Residue replacements in a minibinder for a bacterial methylesterase

The target is a bacterial protein-glutamate methylesterase/protein-glutamine glutaminase.

Target sequence: MIPKLRILIVDDTAVYRRILTEVVESVQPDAEVSACPSGRLALARLDQAPSDLVLLDAVMPDLSGLETLRLLRARHPDTSVIMISGTTSAAASSTLDALALGALEFVRKPEGADAEASRAELRDVLRPLLRHVQTRLNLRSPVTLPPIRRDPEPAPAAAPSAPAPPQPSRRQGPRPSRFDVVAIGVSTGGPNALAEVIPNLPADLGVPVLVVQHMPPFFTASLAEHLDKTSRLRVAEAVEGEPVLPNRVYIAPGGRHMTIRRMGGPEGPPIIGLNDNPPENSCRPSVDVLFRSVAAHFGGTILGVVMTGMGSDGCEGVRAMKRQGCHVLTQTEDTCVVYGMPMAVDEAGLSDEQVPLPRLAPRIAYLVGSGRSA

Starting binder sequence: MSRRRYGWGSPAEDPADDAFNERELRDLRELLRTARPGDRPYIREEIRDLLEYMAANRAEMARRARARRRRR

A model of the two together, with the target as the first chain:
Amino acid sequence: MIPKLRILIVDDTAVYRRILTEVVESVQPDAEVSACPSGRLALARLDQAPSDLVLLDAVMPDLSGLETLRLLRARHPDTSVIMISGTTSAAASSTLDALALGALEFVRKPEGADAEASRAELRDVLRPLLRHVQTRLNLRSPVTLPPIRRDPEPAPAAAPSAPAPPQPSRRQGPRPSRFDVVAIGVSTGGPNALAEVIPNLPADLGVPVLVVQHMPPFFTASLAEHLDKTSRLRVAEAVEGEPVLPNRVYIAPGGRHMTIRRMGGPEGPPIIGLNDNPPENSCRPSVDVLFRSVAAHFGGTILGVVMTGMGSDGCEGVRAMKRQGCHVLTQTEDTCVVYGMPMAVDEAGLSDEQVPLPRLAPRIAYLVGSGRSA
Amino acid sequence: MSRRRYGWGSPAEDPADDAFNERELRDLRELLRTARPGDRPYIREEIRDLLEYMAANRAEMARRARARRRRR
């Protein structure tokens, strides 16, 4: 028997509590769902009867979402928290603070006028997160057998799928012995995954690191700020036209694509390009845009890294990088919040190594460092 | 704080809202029964606020039903 998720929804707005409850129950019909109108009542409820997951509104009167999270983490460290966040600059900053305090992820409050579109968006975002929390609960339960994982609806990808993409030509001889750039793609679960990787890279890494994390505007600036505080490398949201320098981490700004350009023509030094071209894979920034651009314009050997995230963004970009020579790491399924983006790369046969999250930073440092020795 | 924001731009006028609100009221009353003495005043306040919200929704639904009859 699979243990039932106990989910608490905390939001001071009655209609949001109802909509979130309906969405959660539609995605996970066997969950035990409760709702509270305030952080104070949520803490009282949790002290009496624990929950496995709390969906926590960032902005509430009396105790804010962040204040509630701090107390919740201290009293109930095994309870997972997902922040429910608006899209303002203040909400972005508060949400990234919550992630740093141990929230699992955030979910954007829909702002569209169409109630059914808003519910559909919430279902799509929450489904893989609820699955992840269920899996963690299954591994902790002393009275539960390991879950028999039901395959995701295979029809869109498996049963009616198009022919498998062509596999890249296999390289003869050894893998690249040195690397000139690290390019990282990540989505759902990414902020916490990046917090385990980026701070653990050495100060003298010797190459630039380019990152696409699927996030809205303002959130990527806050992400870069939080990573910078804990990292030995300088981390910043990328700025149009700035030089691409070793020992720096460039985070693509939410709402724009990040590319590599060459200053003064194709033989000039690499610089950051930002553009407002249409989304790719429903994403802007897109990992495919970055990876394709690095393959075309950086002019060196690439270490590609694809981490936790929903969807398949990055897979075609890895294919482009393989045509120019690269080495590709994918995050292992058991360490992903969502095994989507790395799965797409793995199933296409494009990953050179599958690396668990705790090993990614040392593996990156090793690969880059072993090739840079004079 | 008796003012409630009407999410998605309107009061909940759907019979499903009544069922959800009754479920929340039941849960708050159970929480009140088992709560620590220091928490009880806050739980009572939330129960009062929920009852006011439910009453406002019912009044709005009655107003709209009367308006629909007049359009005929």
């Amino acid at each position: 028997m699979i243990p039932k998720l106990r989910i608490l929804i905390v939001d001071d707005t009655a209609v949001y509590r109802r909509i979130l409850t309906e969405v959660v129950e539609s995605v996970q019909p066997d969950a035990e769902v409760s709702a509270c109108p305030s952080g104070r009542l949520a803490l009282a409820r949790l002290d009496q009867a624990p929950s496995d997951l709390v969906l926590l509104d960032a902005v509430m009167p009396d105790l804010s979402g962040l204040e509630t999270l701090r107390l919740l983490r201290a009293r109930h460290p095994d309870t997972s928290v997902i922040m429910i966040s608006g899209t303002t600059s203040a909400a972005a900053s508060s949400t990234l603070d919550a992630l740093a305090l141990g929230a699992l992820e955030f979910v954007r409050k829909p702002e569209g006028a169409d109630a059914e579109a808003s519910r559909a968006e919430l279902r799509d975002v929450l489904r893989p997160l609820l699955r992840h929390v269920q899996t963690r609960l299954n591994l902790r339960s002393p009275v539960t057998l390991p879950p028999i994982r039901r395959d995701p609806e295979p029809a869109p990808a498996a049963a009616p799928s198009a022919p498998a993409p062509p596999q890249p030509s296999r390289r003869q001889g050894p893998r690249p012995s040195r690397f000139d750039v690290v390019a990282i793609g990540v989505s759902t679960g990414g902020p916490n995954a990046l917090a385990e990787v980026i701070p653990n890279l050495p100060a003298d890494l010797g190459v630039p690191v380019l990152v696409v994390q699927h996030m809205p505007p303002f959130f990527t600036a806050s992400l870069a700020e939080h990573l910078d505080k804990t990292s030995r490398l300088r981390v910043a949201e990328a700025v149009e036209g700035e030089p691409v320098l070793p020992n720096r981490v460039y985070i693509a700004p939410g709402g724009r694509h990040m590319t590599i350009r060459r200053m003064g023509g194709p033989e000039g030094p690499p610089i950051i390009g930002l553009n407002d071209n249409p989304p790719e894979n429903s994403c802007r920034p897109s990992v495919d845009v970055l990876f394709r651009s690095v393959a075309a314009h950086f002019g060196g050997t690439i270490l590609g890294v694809v981490m936790t995230g929903m969807g398949s963004d990055g897979c075609e970009g890895v294919r482009a990088m393989k045509r120019q020579g690269c080495h590709v790491l994918t995050q292992t399924e058991d360490t992903c919040v969502v095994y989507g983006m790395p799965m797409a790369v793995d199933e296409a046969g494009l990953s050179d190594e599958q690396v668990p999250l705790p090993r990614l930073a040392p593996r990156i440092a090793y690969l880059v460092g072993s090739g840079r020795s004079a | 704080m008796s003012r409630r924001r009407y999410g998605w731009g309107s009061p909940a006028e759907d019979p499903a809202d009544d069922a959800f609100n009754e479920r929340e009221l039941r849960d708050l009353r159970e929480l009140l029964r088992t709560a620590r003495p220091g928490d009880r005043p806050y739980i009572r306040e939330e129960i009062r606020d929920l009852l006011e919200y439910m009453a406002a929704n019912r009044a709005e639904m009655a107003r709209r039903a009367r308006a629909r009859r007049r359009r005929r």

All structures and effects described here are computed predictions, and none has been measured.

The first mutant carries R36L, which appears in the prediction to impair binding to the target. In the starting design, binder loop residue R36 forms a salt bridge with target D47, although it also lies near the like charge of target R75. Leucine removes both the attraction and the repulsion, and the mutant cannot be placed reliably on the target. This suggests that arginine contributes more here than it costs. The starting design remains the parent, the design from which the next mutant is made.

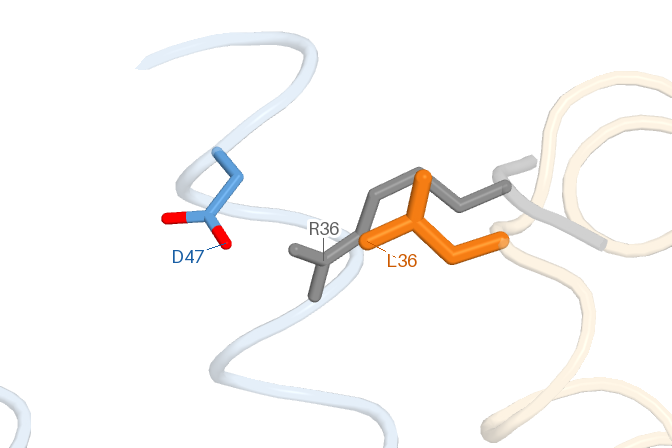
R36L beside target D47, with the old side chain in gray, the new one in orange and the target in blue. Here and below, any dashes link polar atoms that lie close in one sampled model; only those that persist from model to model count as bonds in the text.

The prediction for L31F gives its effect on binding as favorable. L31, in the binder's first helix, rests against target R45. Phenylalanine keeps that contact and also reaches L41 and A44 on the same target helix, so the larger ring probably covers more of a nonpolar patch. Elsewhere, binder R36 no longer sits close to target R75, which may also help. This mutant becomes the parent.

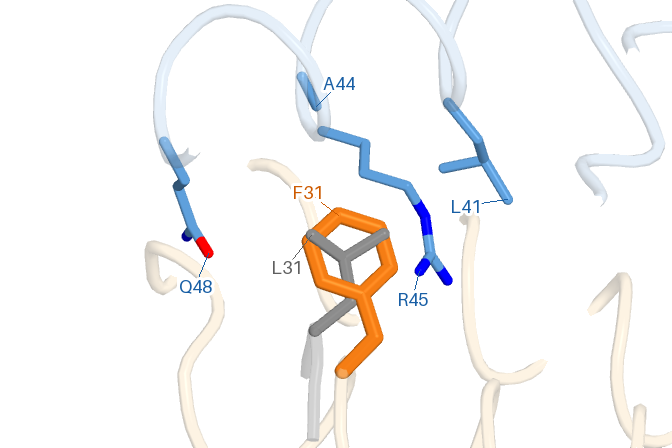
L31F with target L41, A44, R45 and Q48.

F20W destabilizes the modelled complex with the target. F20, also in the binder's first helix, lies against target R17, R18 and T21. Tryptophan retains these partners and adds target A35, but the binder shifts. Its N-terminal loop loses the salt bridge from R5 to target D12 and the packing of W8 against target Y16 and I19. The bulkier indole seems to fit only by moving the binder, so a contact gained locally is paid for elsewhere. F20 is kept.

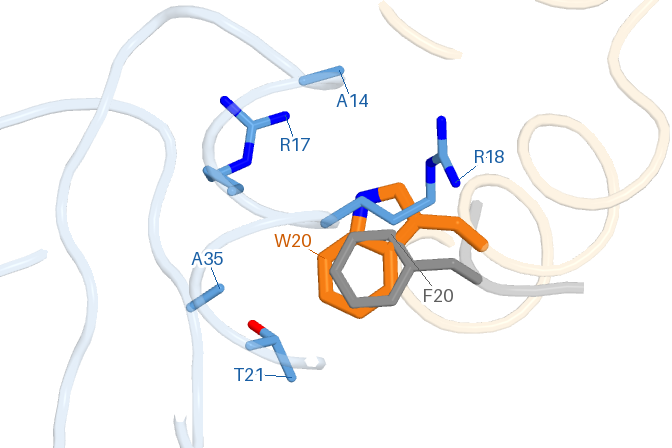
F20W with target A14, R17, R18, T21 and A35.

Together, G9Y, S10L, A35Y and D39W are predicted to impair binding severely. Among the parent's loop residues, G9 has no lasting target contact, S10 grazes target V15, and A35 grazes target Q48. D39, in the binder's second helix, just reaches target A44. Every replacement adds bulk, and no dependable binding arrangement emerges. Crowding or an altered loop shape could be responsible, but no single replacement can be blamed. The parent is unchanged.

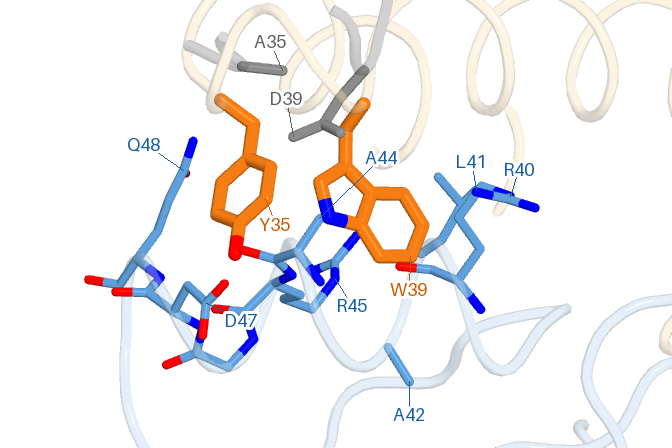
D39W and A35Y overlaid on the parent complex, with target residues R40 through Q48.

For the combination of W8I, G9M and F31T, the computed effect on binding is unfavorable. In the parent, loop residue W8 lies against target Y16, I19, K109, P110 and L122, while the neighboring glycine has no steady partner. Binder F31 covers target L41, A44 and R45. The mutant's position on the target is uncertain. Exchanging both aromatic rings for smaller, branched side chains plausibly gives up buried surface, though this cannot be separated from the loss of glycine's flexibility. None of these replacements is retained.

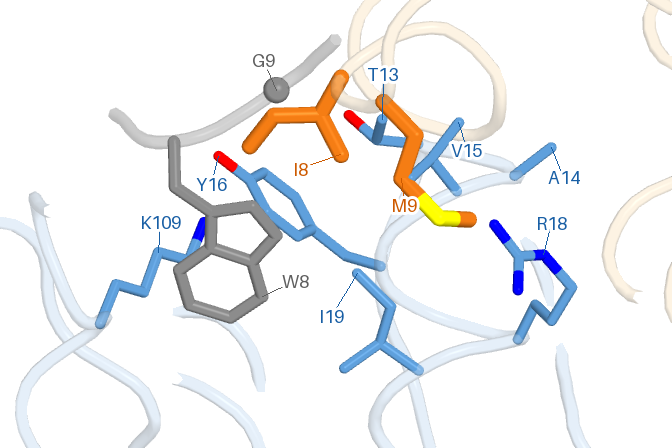
W8I and G9M overlaid on the parent complex, near target residues including Y16, I19 and K109.

The mutant with R5H, E24K, F31A and Y53F has a greatly destabilized complex in the prediction. The parent pairs R5 with target D12 and, from its first helix, E24 with target R17. Its F31 sits on the patch around target L41, and Y53, in its second helix, meets target A14. No reliable placement is found for the mutant. Lysine at binder position 24 would face a like charge, and alanine at 31 would leave the patch largely uncovered. Either could be costly, but neither is tested alone. The parent stands.

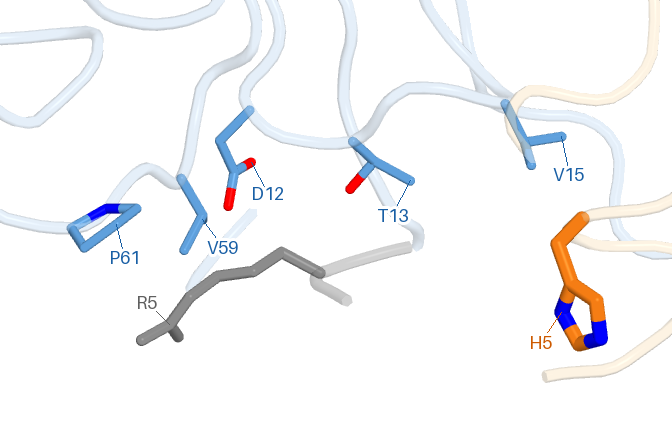
R5H overlaid on the parent complex, with target D12, T13, V15, V59 and P61.

The set Y6K, R23E, R36I and E46K appears to impair predicted binding sharply. In the parent, loop residue Y6 leans on target Y16, and R36 now only brushes target D47 and Q48. First-helix R23 forms a salt bridge with target E25 and a hydrogen bond to the backbone of target V33, while second-helix E46 lies against target P37 and L41. The mutant has no well-defined binding mode. R23E is a reasonable suspect, because glutamate would repel target E25 and cannot donate that hydrogen bond, but the other replacements may share the cost. All are discarded.

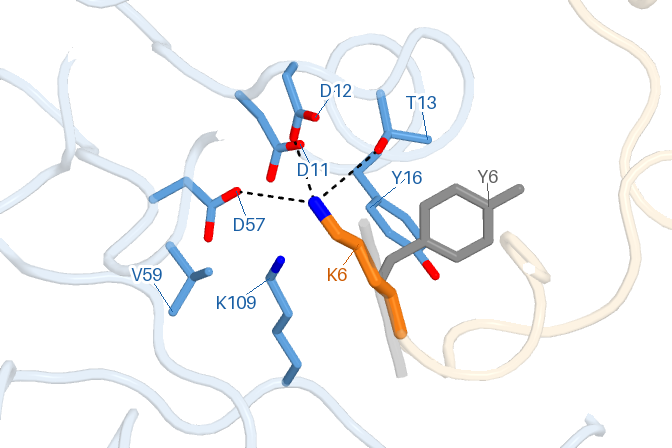
Y6K near target residues including D12, T13, Y16 and K109.

The computed effect of R5D on binding is essentially null. The salt bridge from binder R5 to target D12 disappears, and aspartate finds no steady partner. An ion pair on a flexible, exposed loop often yields little net energy, which may explain why this one is dispensable. The parent keeps R5.

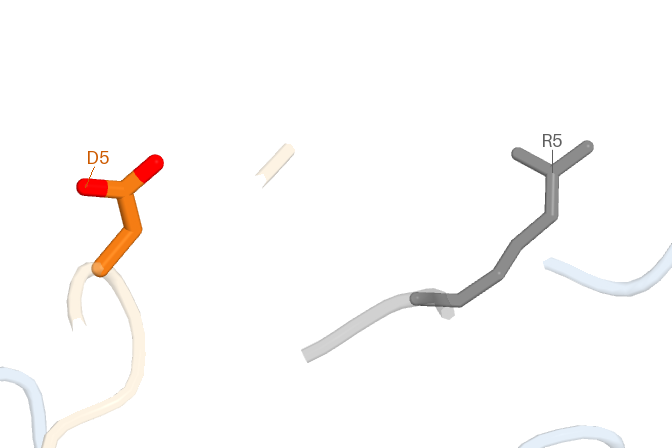
R5D, with the parent overlaid on the mutant complex and no target residue close enough to draw.

Combining R5D, P11A and D17H stabilizes the modelled complex. Binder D5 again has no steady partner. Loop residue P11 has none in the parent either, but A11 makes a backbone hydrogen bond to target R18, perhaps because removing the proline ring frees the chain. In the binder's first helix, H17 trades aspartate's salt bridge with target R18 for a hydrogen bond, still lies against that arginine, and extends to target A14 and V15. Since R5D alone is neutral, the gain probably comes from P11A, D17H or both. The new parent carries all three.

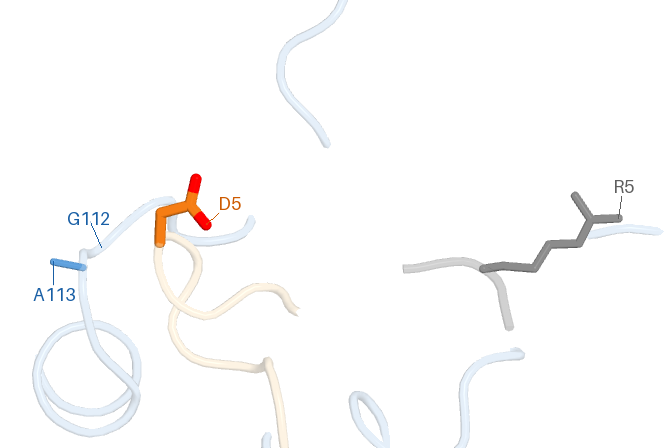
R5D near target G112 and A113, with the parent overlaid on the mutant complex.

H17Q appears to have no appreciable effect on predicted binding. Glutamine keeps the hydrogen bond to target R18 and the packing against target V15 and R18, giving up only target A14. The position therefore seems to need a polar side chain of sufficient reach more than a ring as such. H17 stays.

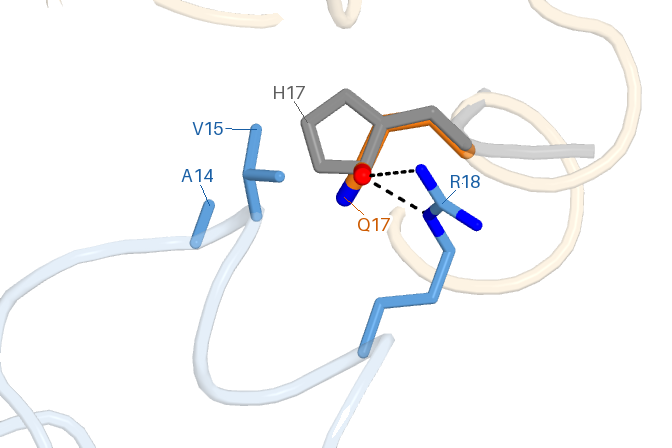
H17Q with target A14, V15 and R18.

The prediction for G7M puts its effect on binding close to null. Neither glycine nor methionine makes a lasting target contact from this binder loop position. Elsewhere, target Q48 loses its packing with binder F31 and a hydrogen bond with binder T34, at no evident net cost. The replacement is not carried forward.

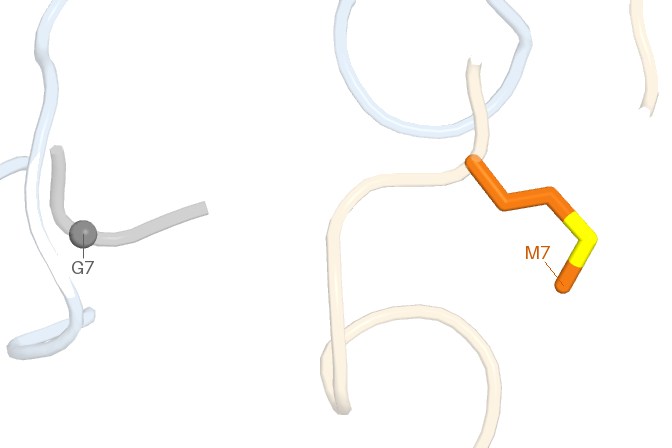
G7M, with the parent overlaid on the mutant complex and no target residue near enough to show.

Made together, D5M, Y6Q, E24W and D27W strongly destabilize the computed complex. In the parent, D5 has no steady partner, Y6 now rests on target E111, and first-helix D27 lightly touches target R45. Binder E24 both packs against target R17 and pairs with its charge. The mutant cannot be positioned with confidence. It necessarily lacks that salt bridge, and tryptophans about a helical turn apart may crowd the interface. Both mutants that replace E24 fare very badly, which hints at its importance without isolating it. The parent is retained.

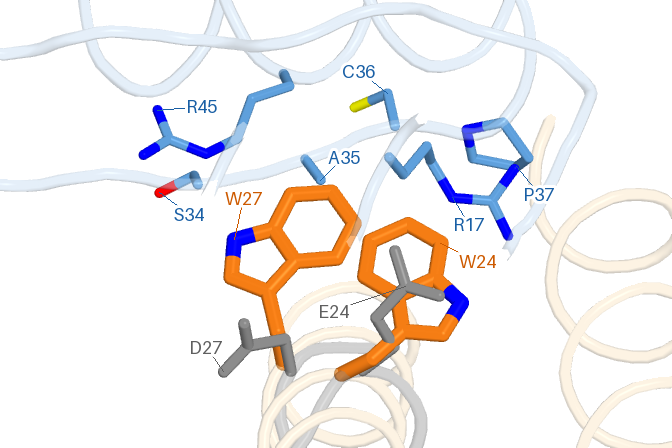
E24W and D27W with target R17, S34 through P37, and R45.

Y42L appears to improve binding in the prediction. Y42, in the binder's second helix, contacts target R40, whereas leucine contacts both R40 and L41 of the target. The compact aliphatic side chain probably fits this surface better than the long, flat phenol, so a smaller residue can make the more useful contact. L42 passes into the parent.

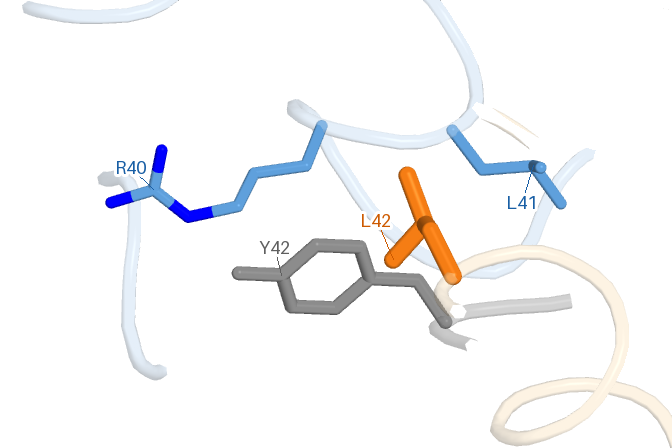
Y42L with target R40 and L41.

For E13D, E30Q, D49N and L50Q together, the predicted effect on binding is favorable. None of these binder positions contacts the target steadily in the parent: 13 is in the loop, 30 in the first helix, and 49 and 50 in the second. Afterward only Q50 comes within reach, brushing target R17, and binder E46 loses a hydrogen bond to target S38. The contacts do not explain the gain. Reduced negative charge or an effect on the binder's own fold might contribute. All four replacements are kept.

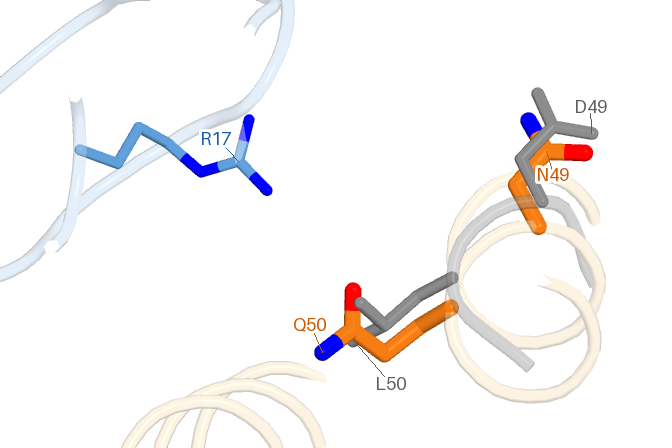
L50Q and D49N with target R17.

This last mutant is the best design, and it is predicted to bind far better than the starting one. It carries R5D, P11A, E13D, D17H, E30Q, L31F, Y42L, D49N and L50Q.

Final binder sequence: MSRRDYGWGSAADDPAHDAFNERELRDLRQFLRTARPGDRPLIREEIRNQLEYMAANRAEMARRARARRRRR

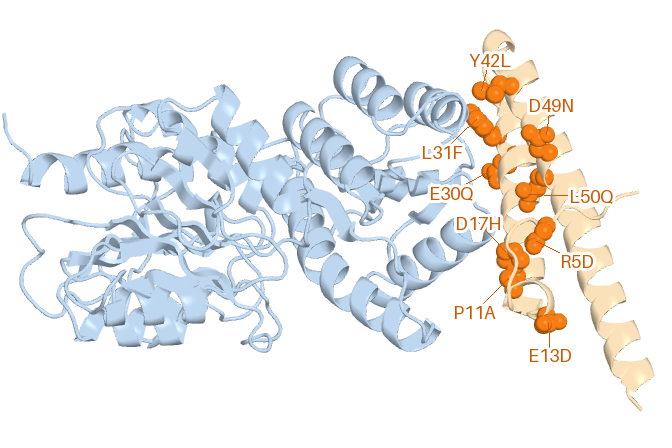
The whole final complex, with the target in pale blue, the binder in pale orange and side chains that differ from the start as orange spheres.

The predictions favor a binder that engages two target helices. Along the one bearing A14 through E25, they favor phenylalanine at binder position 20 and a hydrogen-bonding histidine or glutamine at 17. The binder's charges complement the target's: D14 pairs with target R18, R23 with target E25, and E24 with target R17. Binder A11 and Y53 cover target V15 and A14, respectively.

Along the target helix from R40 to Q48, the predictions favor fitted nonpolar side chains, with phenylalanine at binder position 31 and leucine at 42. Binder D39 and E46 add packing, while T34 and R36 supply hydrogen bonds to target Q48 and D47. They disfavor tryptophan at binder position 20 and leucine at 36. With less certainty, because the replacements come in groups, they also argue against shrinking binder F31, reversing the charge of R23 or E24, and crowding the interface with several large aromatic residues at once.